Mutating an antibody Fv against a bacterial DUF4440 domain-containing protein

The target is a bacterial DUF4440 domain-containing protein.

Target sequence: MVHLLKPLPALTALLLITAMAGGAPAQERRDIPALTVHGEPAQAGDAAGIADFIDDYRAAWGMQDTETLMALHTADTEWINAYARIFQGREPLGEFLETRLFPGFDASVSQGEADNMTVISTRHIGNDGAVVHLYTDSDRGAAANPGEPLRRVHFHLVLERAGAGWQIAHTVIMDART

Starting Fv, numbered sequentially along each chain: VH: QVQLKESGPGLVAPSQSLSITCTVSGFSKIWVIYNWVRQPPGKGLEWLGMIFGSGSTSYNSALKSRLSISKDNSKSQVFLKMNSLHTDDTARYYCARTKPKALLYWGQGTTLTVSS VL: DIQMTQSPASLSASVGETVTITCRASGNVKGILAWYQQKQGKSPQLLVYYATRLADGVPSRFSGSGSGTQYSLKINSLQPEDFGSYYCQHSLIAPYTFGGGTKLEIK

In silico complex, binder last:
């Protein structure tokens, strides 16, 4: 039932480096907006708990640590990537990450993506839910626009409360087109 | 503390089957990869196969037709079965746990001797 | 399948010397390479993972390097406790093959 998707082959972004008298143009990430929080935390400490969860997620992603990543997901989690490939359940998701996704690029690429992961917004929903919007960029896969050096990626992580902590019930991954 | 311990028959005749059990303790085990590795006397390490958290398996290509790896999560056990034993299957057999992308936790190993 | 070729097969060195063990992969392993130490009669112990990162408790005289298909383990200022066997292993795509090993003897 698990279908394995490879990321699109990396297309070398054309780096336009022109500099006369003034120096070379810099390769810059897009401006990252200040964090936006929607709604109110249901409990004191929820905002900090979600931030700690995202730190754990970021660290596990950077290490390609599939065991730790799967522990951060609910058993029945759903995951959808930028090509609308869907995995239902953390068992097939873990196998896909371990055997197809992470082997497709250098370990340093995962660490770079983790370093670049930035929370754009957090939305508190009811007593037990939250949606976290992450942004990252990397040099794996094609950039959305010709001439851009990096692929820009957005995650929506739908979190549910699990005891004193949080778990991911649903992940949506999207490439930025503009 | 993660601990792995192998138990097996010790001595088996050629052409028979091997069954070794790895008992795991010390961690919550939501999605875990287990590996089997062997080492013949005086020789190097040989990777035998693995079982993913999903239950899917992968095997050493040269031994694939004779190997089977399975697990029982409720008992925290991982099993190695090898059919059609030869005397050159004599080795110390280890189970090991991947975390992350390397074999961090090893059992002490159990020795199998294949002899008439 | 990716094969790992490790060299040398054996090595003798004096305490205080620096040694280098190499491992070549038959295909790009993308930095997903580990080094293990095995002392006589013991289970292997992880020294290095991701080609360059020291496992907890490993002395800083050990260092790993390399990328692509070429990797090295360097041991500076050899100590008596460093004798034993060393193995590389990739964990990119199964099968997760080991190198043939290097036996390090201290003289």
């Amino acid at each position: 039932m698990v279908h394995l998707l490879k990321p699109l082959p990396a297309l070398t972004a054309l780096l336009l480096i022109t500099a006369m008298a003034g120096g070379a143009p810099a390769q810059e990430r897009r401006d990252i907006p200040a964090l936006t929080v929607h709604g109110e935390p249901a409990q004191a400490g929820d905002a900090a708990g979600i931030a700690d969860f995202i730190d754990d997620y970021r660290a596990a992603w950077g290490m390609q640590d599939t065991e730790t990543l799967m522990a951060l997901h609910t058993a029945d989690t759903e995951w959808i990537n930028a090509y609308a490939r869907i995995f239902q359940g953390r068992e097939p998701l873990g196998e896909f990450l371990e055997t197809r996704l992470f082997p497709g690029f250098d370990a340093s690429v995962s660490q770079g993506e983790a370093d670049n992961m930035t929370v754009i917004s957090t939305r508190h929903i009811g007593n037990d839910g939250a949606v976290v919007h992450l942004y990252t960029d990397s040099d794996r896969g094609a950039a959305a626009n010709p001439g851009e050096p990096l692929r820009r990626v957005h995650f929506h992580l739908v979190l549910e409360r699990a005891g004193a902590g949080w778990q991911i019930a649903h992940t949506v991954i999207m490439d930025a087109r503009t | 503390q993660v601990q792995l311990k192998e138990s097996g028959p010790g001595l088996v005749a050629p052409s028979q089957s091997l069954s070794i059990t790895c008992t795991v303790s010390g961690f919550s085990k939501i999605w875990v990869i287990y590996n089997w590795v062997r080492q013949p006397p005086g020789k190097g390490l040989e990777w035998l196969g693995m079982i993913f958290g999903s239950g899917s398996t992968s095997y050493n290509s040269a031994l694939k037709s004779r190997l089977s790896i399975s697990k029982d999560n409720s008992k925290s056990q991982v099993f190695l079965k090898m059919n059609s034993l030869h005397t050159d299957d004599t080795a110390r057999y280890y189970c090991a746990r991947t975390k992350p992308k390397a074999l961090l936790y090893w059992g002490q190993g159990t020795t199998l001797t294949v002899s008439s | 399948d990716i094969q790992m070729t490790q060299s040398p097969a054996s090595l003798s060195a004096s305490v205080g010397e620096t040694v280098t063990i190499t491992c070549r992969a038959s295909g790009n392993v993308k930095g997903i390479l580990a080094w293990y130490q095995q002392k006589q009669g013991k289970s292997p112990q992880l020294l290095v993972y991701y080609a360059t990162r020291l496992a907890d408790g490993v002395p800083s005289r050990f260092s790993g390097s390399g990328s692509g298909t070429q990797y090295s383990l360097k041991i500076n200022s050899l100590q008596p406790e460093d004798f034993g066997s060393y193995y590389c292993q990739h964990s990119l795509i199964a099968p997760y093959t080991f190198g043939g090993g290097t036996k390090l003897e201290i003289k």

All structures here are computed rather than measured, as is every verdict on whether a mutation strengthens binding, weakens it or leaves it unchanged.

Round 1 combines the heavy-chain mutations H:T98L and H:K101R with the light-chain mutation L:L92N, and is predicted to boost binding. H:Lys101 forms a salt bridge with target Glu98. Arginine keeps it, adds a hydrogen bond to the Glu98 backbone and rests against target Gln64, plausibly because its broad guanidinium group can serve several partners at once. H:Leu98 only grazes the target, and L:Asn92 lies against target Pro103 as the leucine did. Elsewhere, H:Lys99 gains contact with target Glu67, while the light chain loses a hydrogen bond to target Pro103 and a contact with Ala107. The arginine is an attractive explanation, but this round cannot separate the three mutations. All of them enter the parent sequence.

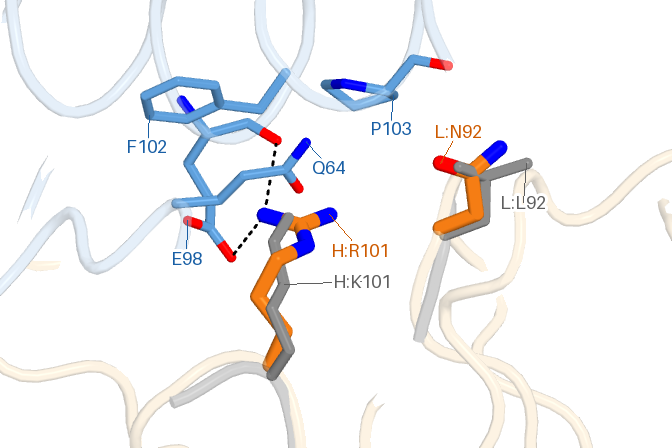
H:K101R and L:L92N with target Gln64, Glu98, Phe102 and Pro103, showing old side chains in gray, new ones in orange and target residues in blue. Each close-up shows one of several predicted models, with close polar atoms joined by dashes; the discussion ignores those that don't recur across predictions.

Round 2 tries H:G53N, H:R101D and L:Y50P, which together are predicted to impair binding severely. The model cannot place this variant reliably, so only the old contacts offer clues. Aspartate would put a negative charge where H:Arg101 pairs with target Glu98. Proline would remove the hydrogen bond from L:Tyr50 to the backbone of target Met63 and might distort the loop. Asparagine adds bulk near target Glu91. Any of these could contribute, and none is kept.

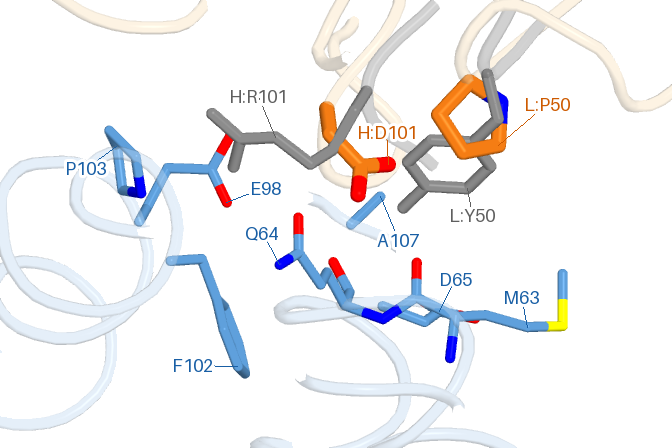
L:Y50P and H:R101D with target residues including Met63, Gln64, Glu98 and Ala107.

Round 3, with H:W31Y and L:R53I, is expected to give a weaker binder. In CDR-H1, H:Trp31 lies across two helical stretches of the target, touching Thr66 and Met70 on one and Glu91, Gly94 and Glu95 on the other. Tyrosine covers much the same area, but hydrogen bonds to the backbone of Glu95 instead of Glu91. In CDR-L2, isoleucine stays against target Met63 but cannot reproduce the hydrogen bond from L:Arg53 to target Gln111. The cost may come from the smaller ring, the missing polar contact or both. The parent sequence stands.

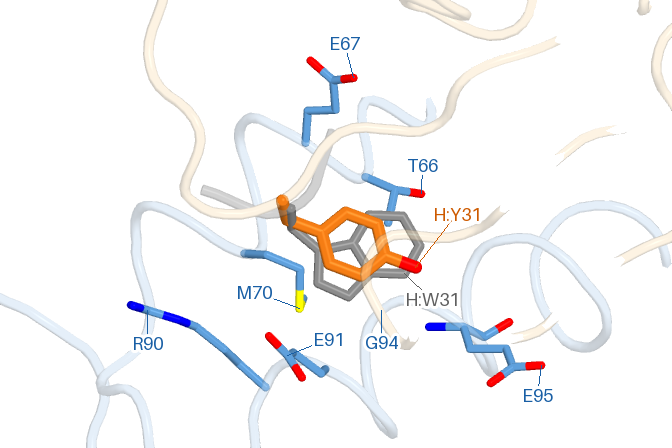
H:W31Y with target residues including Thr66, Met70, Glu91, Gly94 and Glu95.

Round 4 pairs H:S56G with L:Y96E and is predicted to be highly damaging. Glycine lacks the hydroxyl through which H:Ser56 hydrogen bonds to target Glu95. L:Tyr96 only skims target Glu98, but a glutamate there brings two negative charges together, so even a marginal position can introduce repulsion. CDR-H1 contacts also shift, with H:Ile30 leaving target Ala71 and Arg90 for Glu91. Both mutations are dropped, their separate effects unknown.

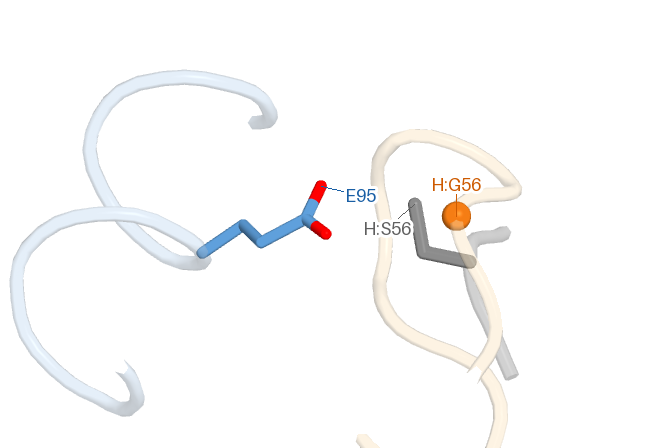
H:S56G with target Glu95.

Round 5 introduces H:K99R, L:R53I and L:I93P, a set predicted to diminish binding sharply. In the parent sequence, H:Lys99 forms a salt bridge with target Asp65 and a hydrogen bond with Thr68, L:Arg53 bonds to target Gln111, and L:Ile93 leans on target Pro103. No dependable complex emerges to show what replaces these contacts. Arginine preserves charge but changes shape, and proline restricts the backbone, yet no single mutation can be blamed. The set is discarded.

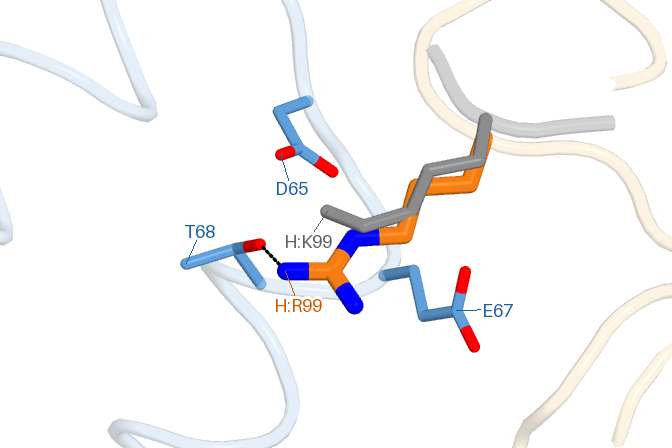
H:K99R with target Asp65, Glu67 and Thr68.

Round 6 tests H:I30L alone, and it is predicted to impair binding. H:Ile30 nestles against target Ala71 and Arg90, whereas leucine finds no lasting contact here. The two side chains are alike in size and hydrophobicity, so the likely difference is shape: isoleucine branches closer to the backbone, which seems to suit this patch. Isoleucine stays.

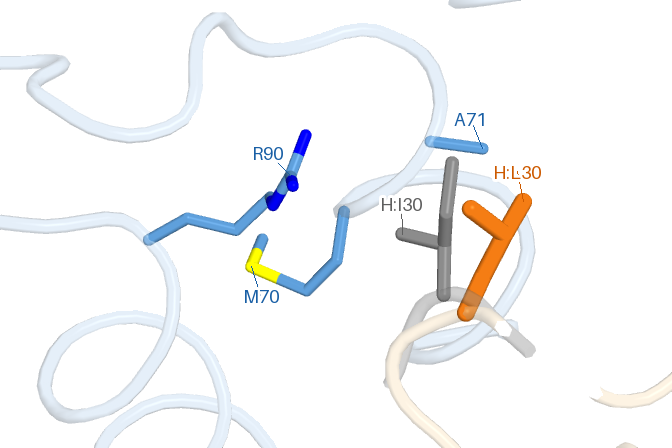
H:I30L with target Met70, Ala71 and Arg90.

In round 7, H:K99M is predicted to diminish binding. Methionine is nearly as long as lysine but uncharged. It loses both the salt bridge to target Asp65 and the hydrogen bond to Thr68, and merely brushes Glu67. H:Lys29 picks up a bond to target Thr68, but H:Ile30 and H:Trp31 lose some of their own contacts. As a lone mutation, this is good evidence that the charged tip of H:Lys99 matters beside these acidic residues. The lysine is retained.

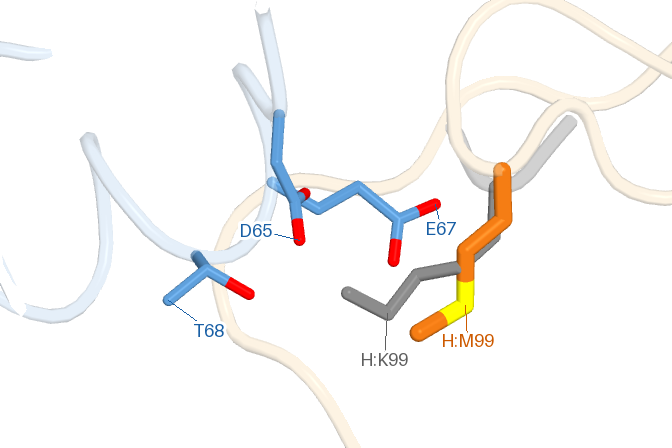
H:K99M with target Asp65, Glu67 and Thr68.

Round 8 brings in H:G53S and H:P100K, and the pair is predicted to improve binding. In CDR-H2, serine makes a hydrogen bond to target Glu91, which glycine hardly reached. In CDR-H3, H:Lys100 sits against target Asp65 as the proline did, with no salt bridge of its own, although its charge may suit the acidic surroundings. Its neighbor H:Lys99 gains a salt bridge to target Glu67, perhaps because the loop is freer without proline. H:Phe52 also meets target Glu95, while H:Trp31 gives up that residue and its bond to the Glu91 backbone. Either mutation could be responsible, and both join the parent sequence.

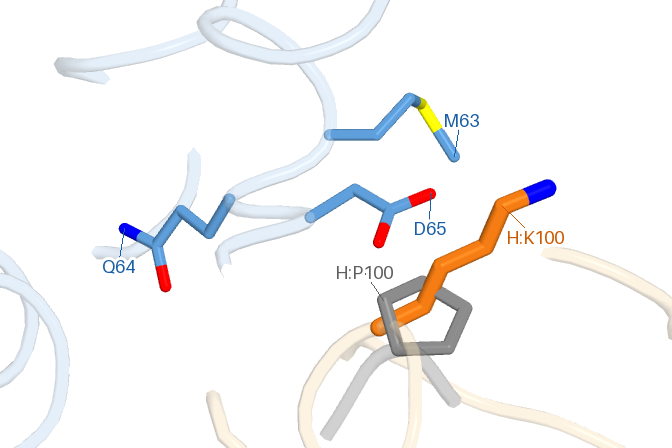
H:P100K with target Met63, Gln64 and Asp65.

Round 9 makes H:V32I, which is predicted to be tolerated, with binding about unchanged. Valine and isoleucine both make only glancing contact with target Glu67, so the extra carbon apparently finds little to do. The parent sequence keeps valine.

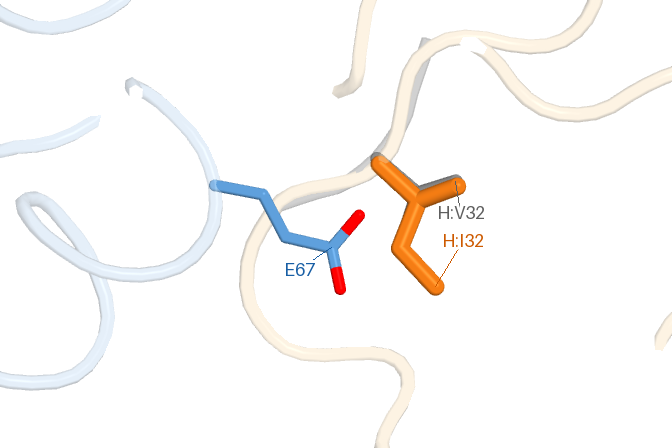
H:V32I with target Glu67.

Round 10 combines H:S54N and H:K99S, and the variant is expected to be a much weaker binder. Its position on the target is too uncertain to read contacts from. A serine replacing H:Lys99 is short and neutral, so it cannot keep the salt bridges to target Asp65 and Glu67. Asparagine may also disturb the hydrogen bonds that H:Ser54 makes to target Glu91 and Glu95. The outcome agrees with round 7, though its size cannot be assigned to losing the lysine alone. Neither mutation is carried forward.

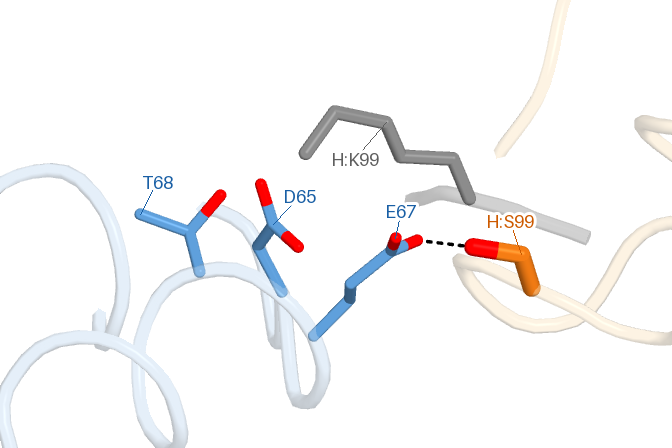
H:K99S with target Asp65, Glu67 and Thr68.

In round 11, H:R101K and L:K30V are predicted to be very damaging, again without a trustworthy model of the complex. By now H:Arg101 hydrogen bonds to target Gln64 as well as holding Glu98, a network lysine may not fully sustain. L:Lys30 lies along target Phe105 and Asp106 and makes a backbone-to-backbone hydrogen bond with Ala107. Valine could keep that bond in principle, but its short, branched side chain may fit the loop poorly. The parent sequence is unchanged.

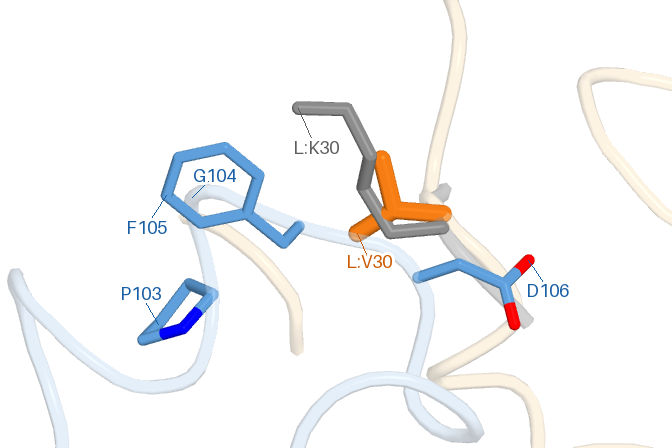
L:K30V with target Pro103, Gly104, Phe105 and Asp106.

Round 12 tests L:Y50M, which is predicted to be advantageous. In CDR-L2, L:Tyr50 hydrogen bonds to the backbone of target Met63 and Gln64 and touches Met63 and Ala107. Methionine gives up those bonds and settles against all three residues, while H:Arg101 gains further contact with target Glu98. A flexible nonpolar side chain may fit here better than a rigid ring, and hydrogen bonds can be worth little when water could make them equally well. The methionine becomes part of the parent sequence.

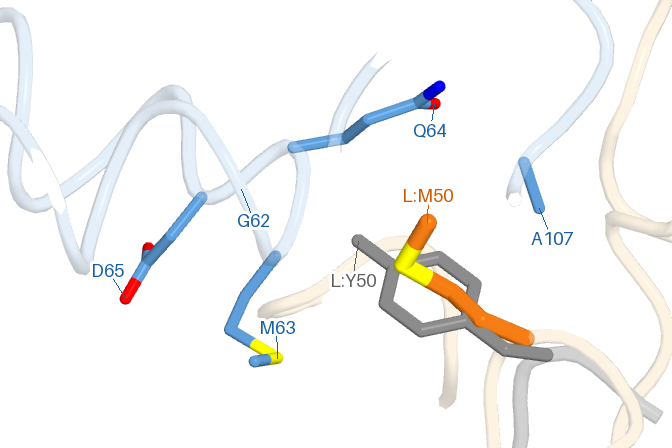
L:Y50M with target Gly62, Met63, Gln64, Asp65 and Ala107.

Round 13 pairs H:L98G with H:R101K and is predicted to impair binding. Lysine preserves the salt bridge and backbone hydrogen bond with target Glu98 but loses the hydrogen bond to Gln64. H:Leu98 has little direct contact to lose, although glycine may loosen CDR-H3, which would fit H:Lys99 lying less closely against target Asp65 and Glu67. New contacts from H:Trp31 to target Glu98 and from L:Asn92 to target Pro103 apparently do not compensate. Both mutations are left out.

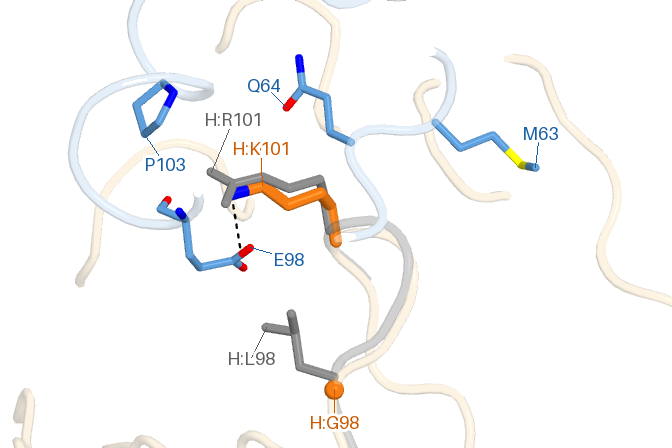
H:R101K and H:L98G with target Met63, Gln64, Glu98 and Pro103.

Round 14 applies H:I30L, H:V32H and H:K99H, giving what is expected to be a weaker binder. H:Leu30 touches target Ala71 but misses Arg90, and H:His32 loses the contact that valine now makes with target Glu67. H:His99 hydrogen bonds to Glu67, but is shorter than lysine and mostly neutral, and the salt bridges and the bond to target Thr68 disappear. These losses echo rounds 6 and 7 without showing which dominates. None of the three is adopted.

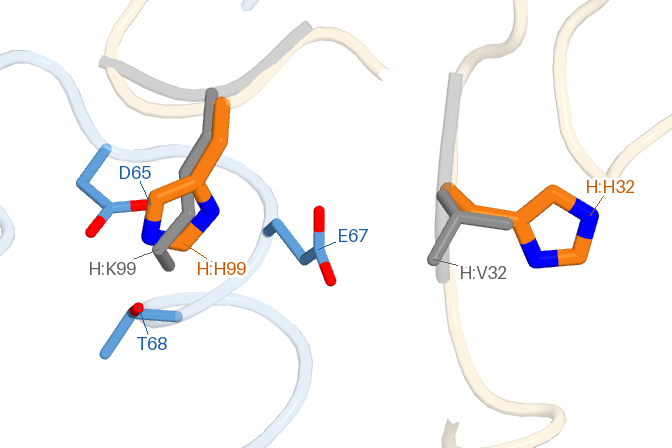
H:K99H and H:V32H with target Asp65, Glu67 and Thr68.

The best design overall comes from round 12 and carries H:G53S, H:T98L, H:P100K, H:K101R, L:Y50M and L:L92N. It is expected to be a much stronger binder than the starting Fv, and its interface is modelled with confidence.

Final sequence: VH: QVQLKESGPGLVAPSQSLSITCTVSGFSKIWVIYNWVRQPPGKGLEWLGMIFSSGSTSYNSALKSRLSISKDNSKSQVFLKMNSLHTDDTARYYCARLKKRALLYWGQGTTLTVSS VL: DIQMTQSPASLSASVGETVTITCRASGNVKGILAWYQQKQGKSPQLLVYMATRLADGVPSRFSGSGSGTQYSLKINSLQPEDFGSYYCQHSNIAPYTFGGGTKLEIK

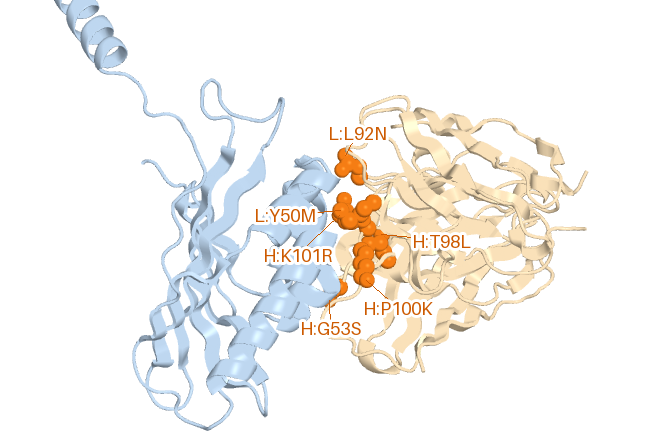
The whole final complex, with the target in pale blue, the binder in pale orange and side chains that differ from the start as orange spheres.

Against this target, the predictions favor positive charges and hydrogen bond donors facing the acidic residues. In CDR-H3, that means H:Arg97 at target Glu67, H:Lys99 at target Asp65, Glu67 and Thr68, and H:Arg101 spanning target Gln64 and Glu98. The lysine has support from a lone mutation, whereas H:Arg101 is only ever changed alongside other residues. In CDR-H2, the small polar residues H:Ser53, H:Ser54 and H:Ser56 supply hydrogen bonds to target Glu91 and Glu95.

Around these polar contacts, the models favor well-fitted nonpolar side chains: isoleucine at H:Ile30 against target Ala71 and Arg90, large rings at H:Trp31 and H:Phe52 on the helices, and flexible L:Met50 against target Met63, Gln64 and Ala107. The rest of the light-chain surface comes from L:Lys30 along the target loop around Phe105, L:Arg53 at target Gln111, and L:Asn92 and L:Ile93 at target Pro103.

The predictions argue against neutral replacements for H:Lys99 and, less directly, against acidic side chains near target Glu98 or new glycines and prolines in the binding loops, all of which appear only in combinations. They also caution against assuming that a conservative swap is harmless, since even H:I30L is predicted to diminish binding.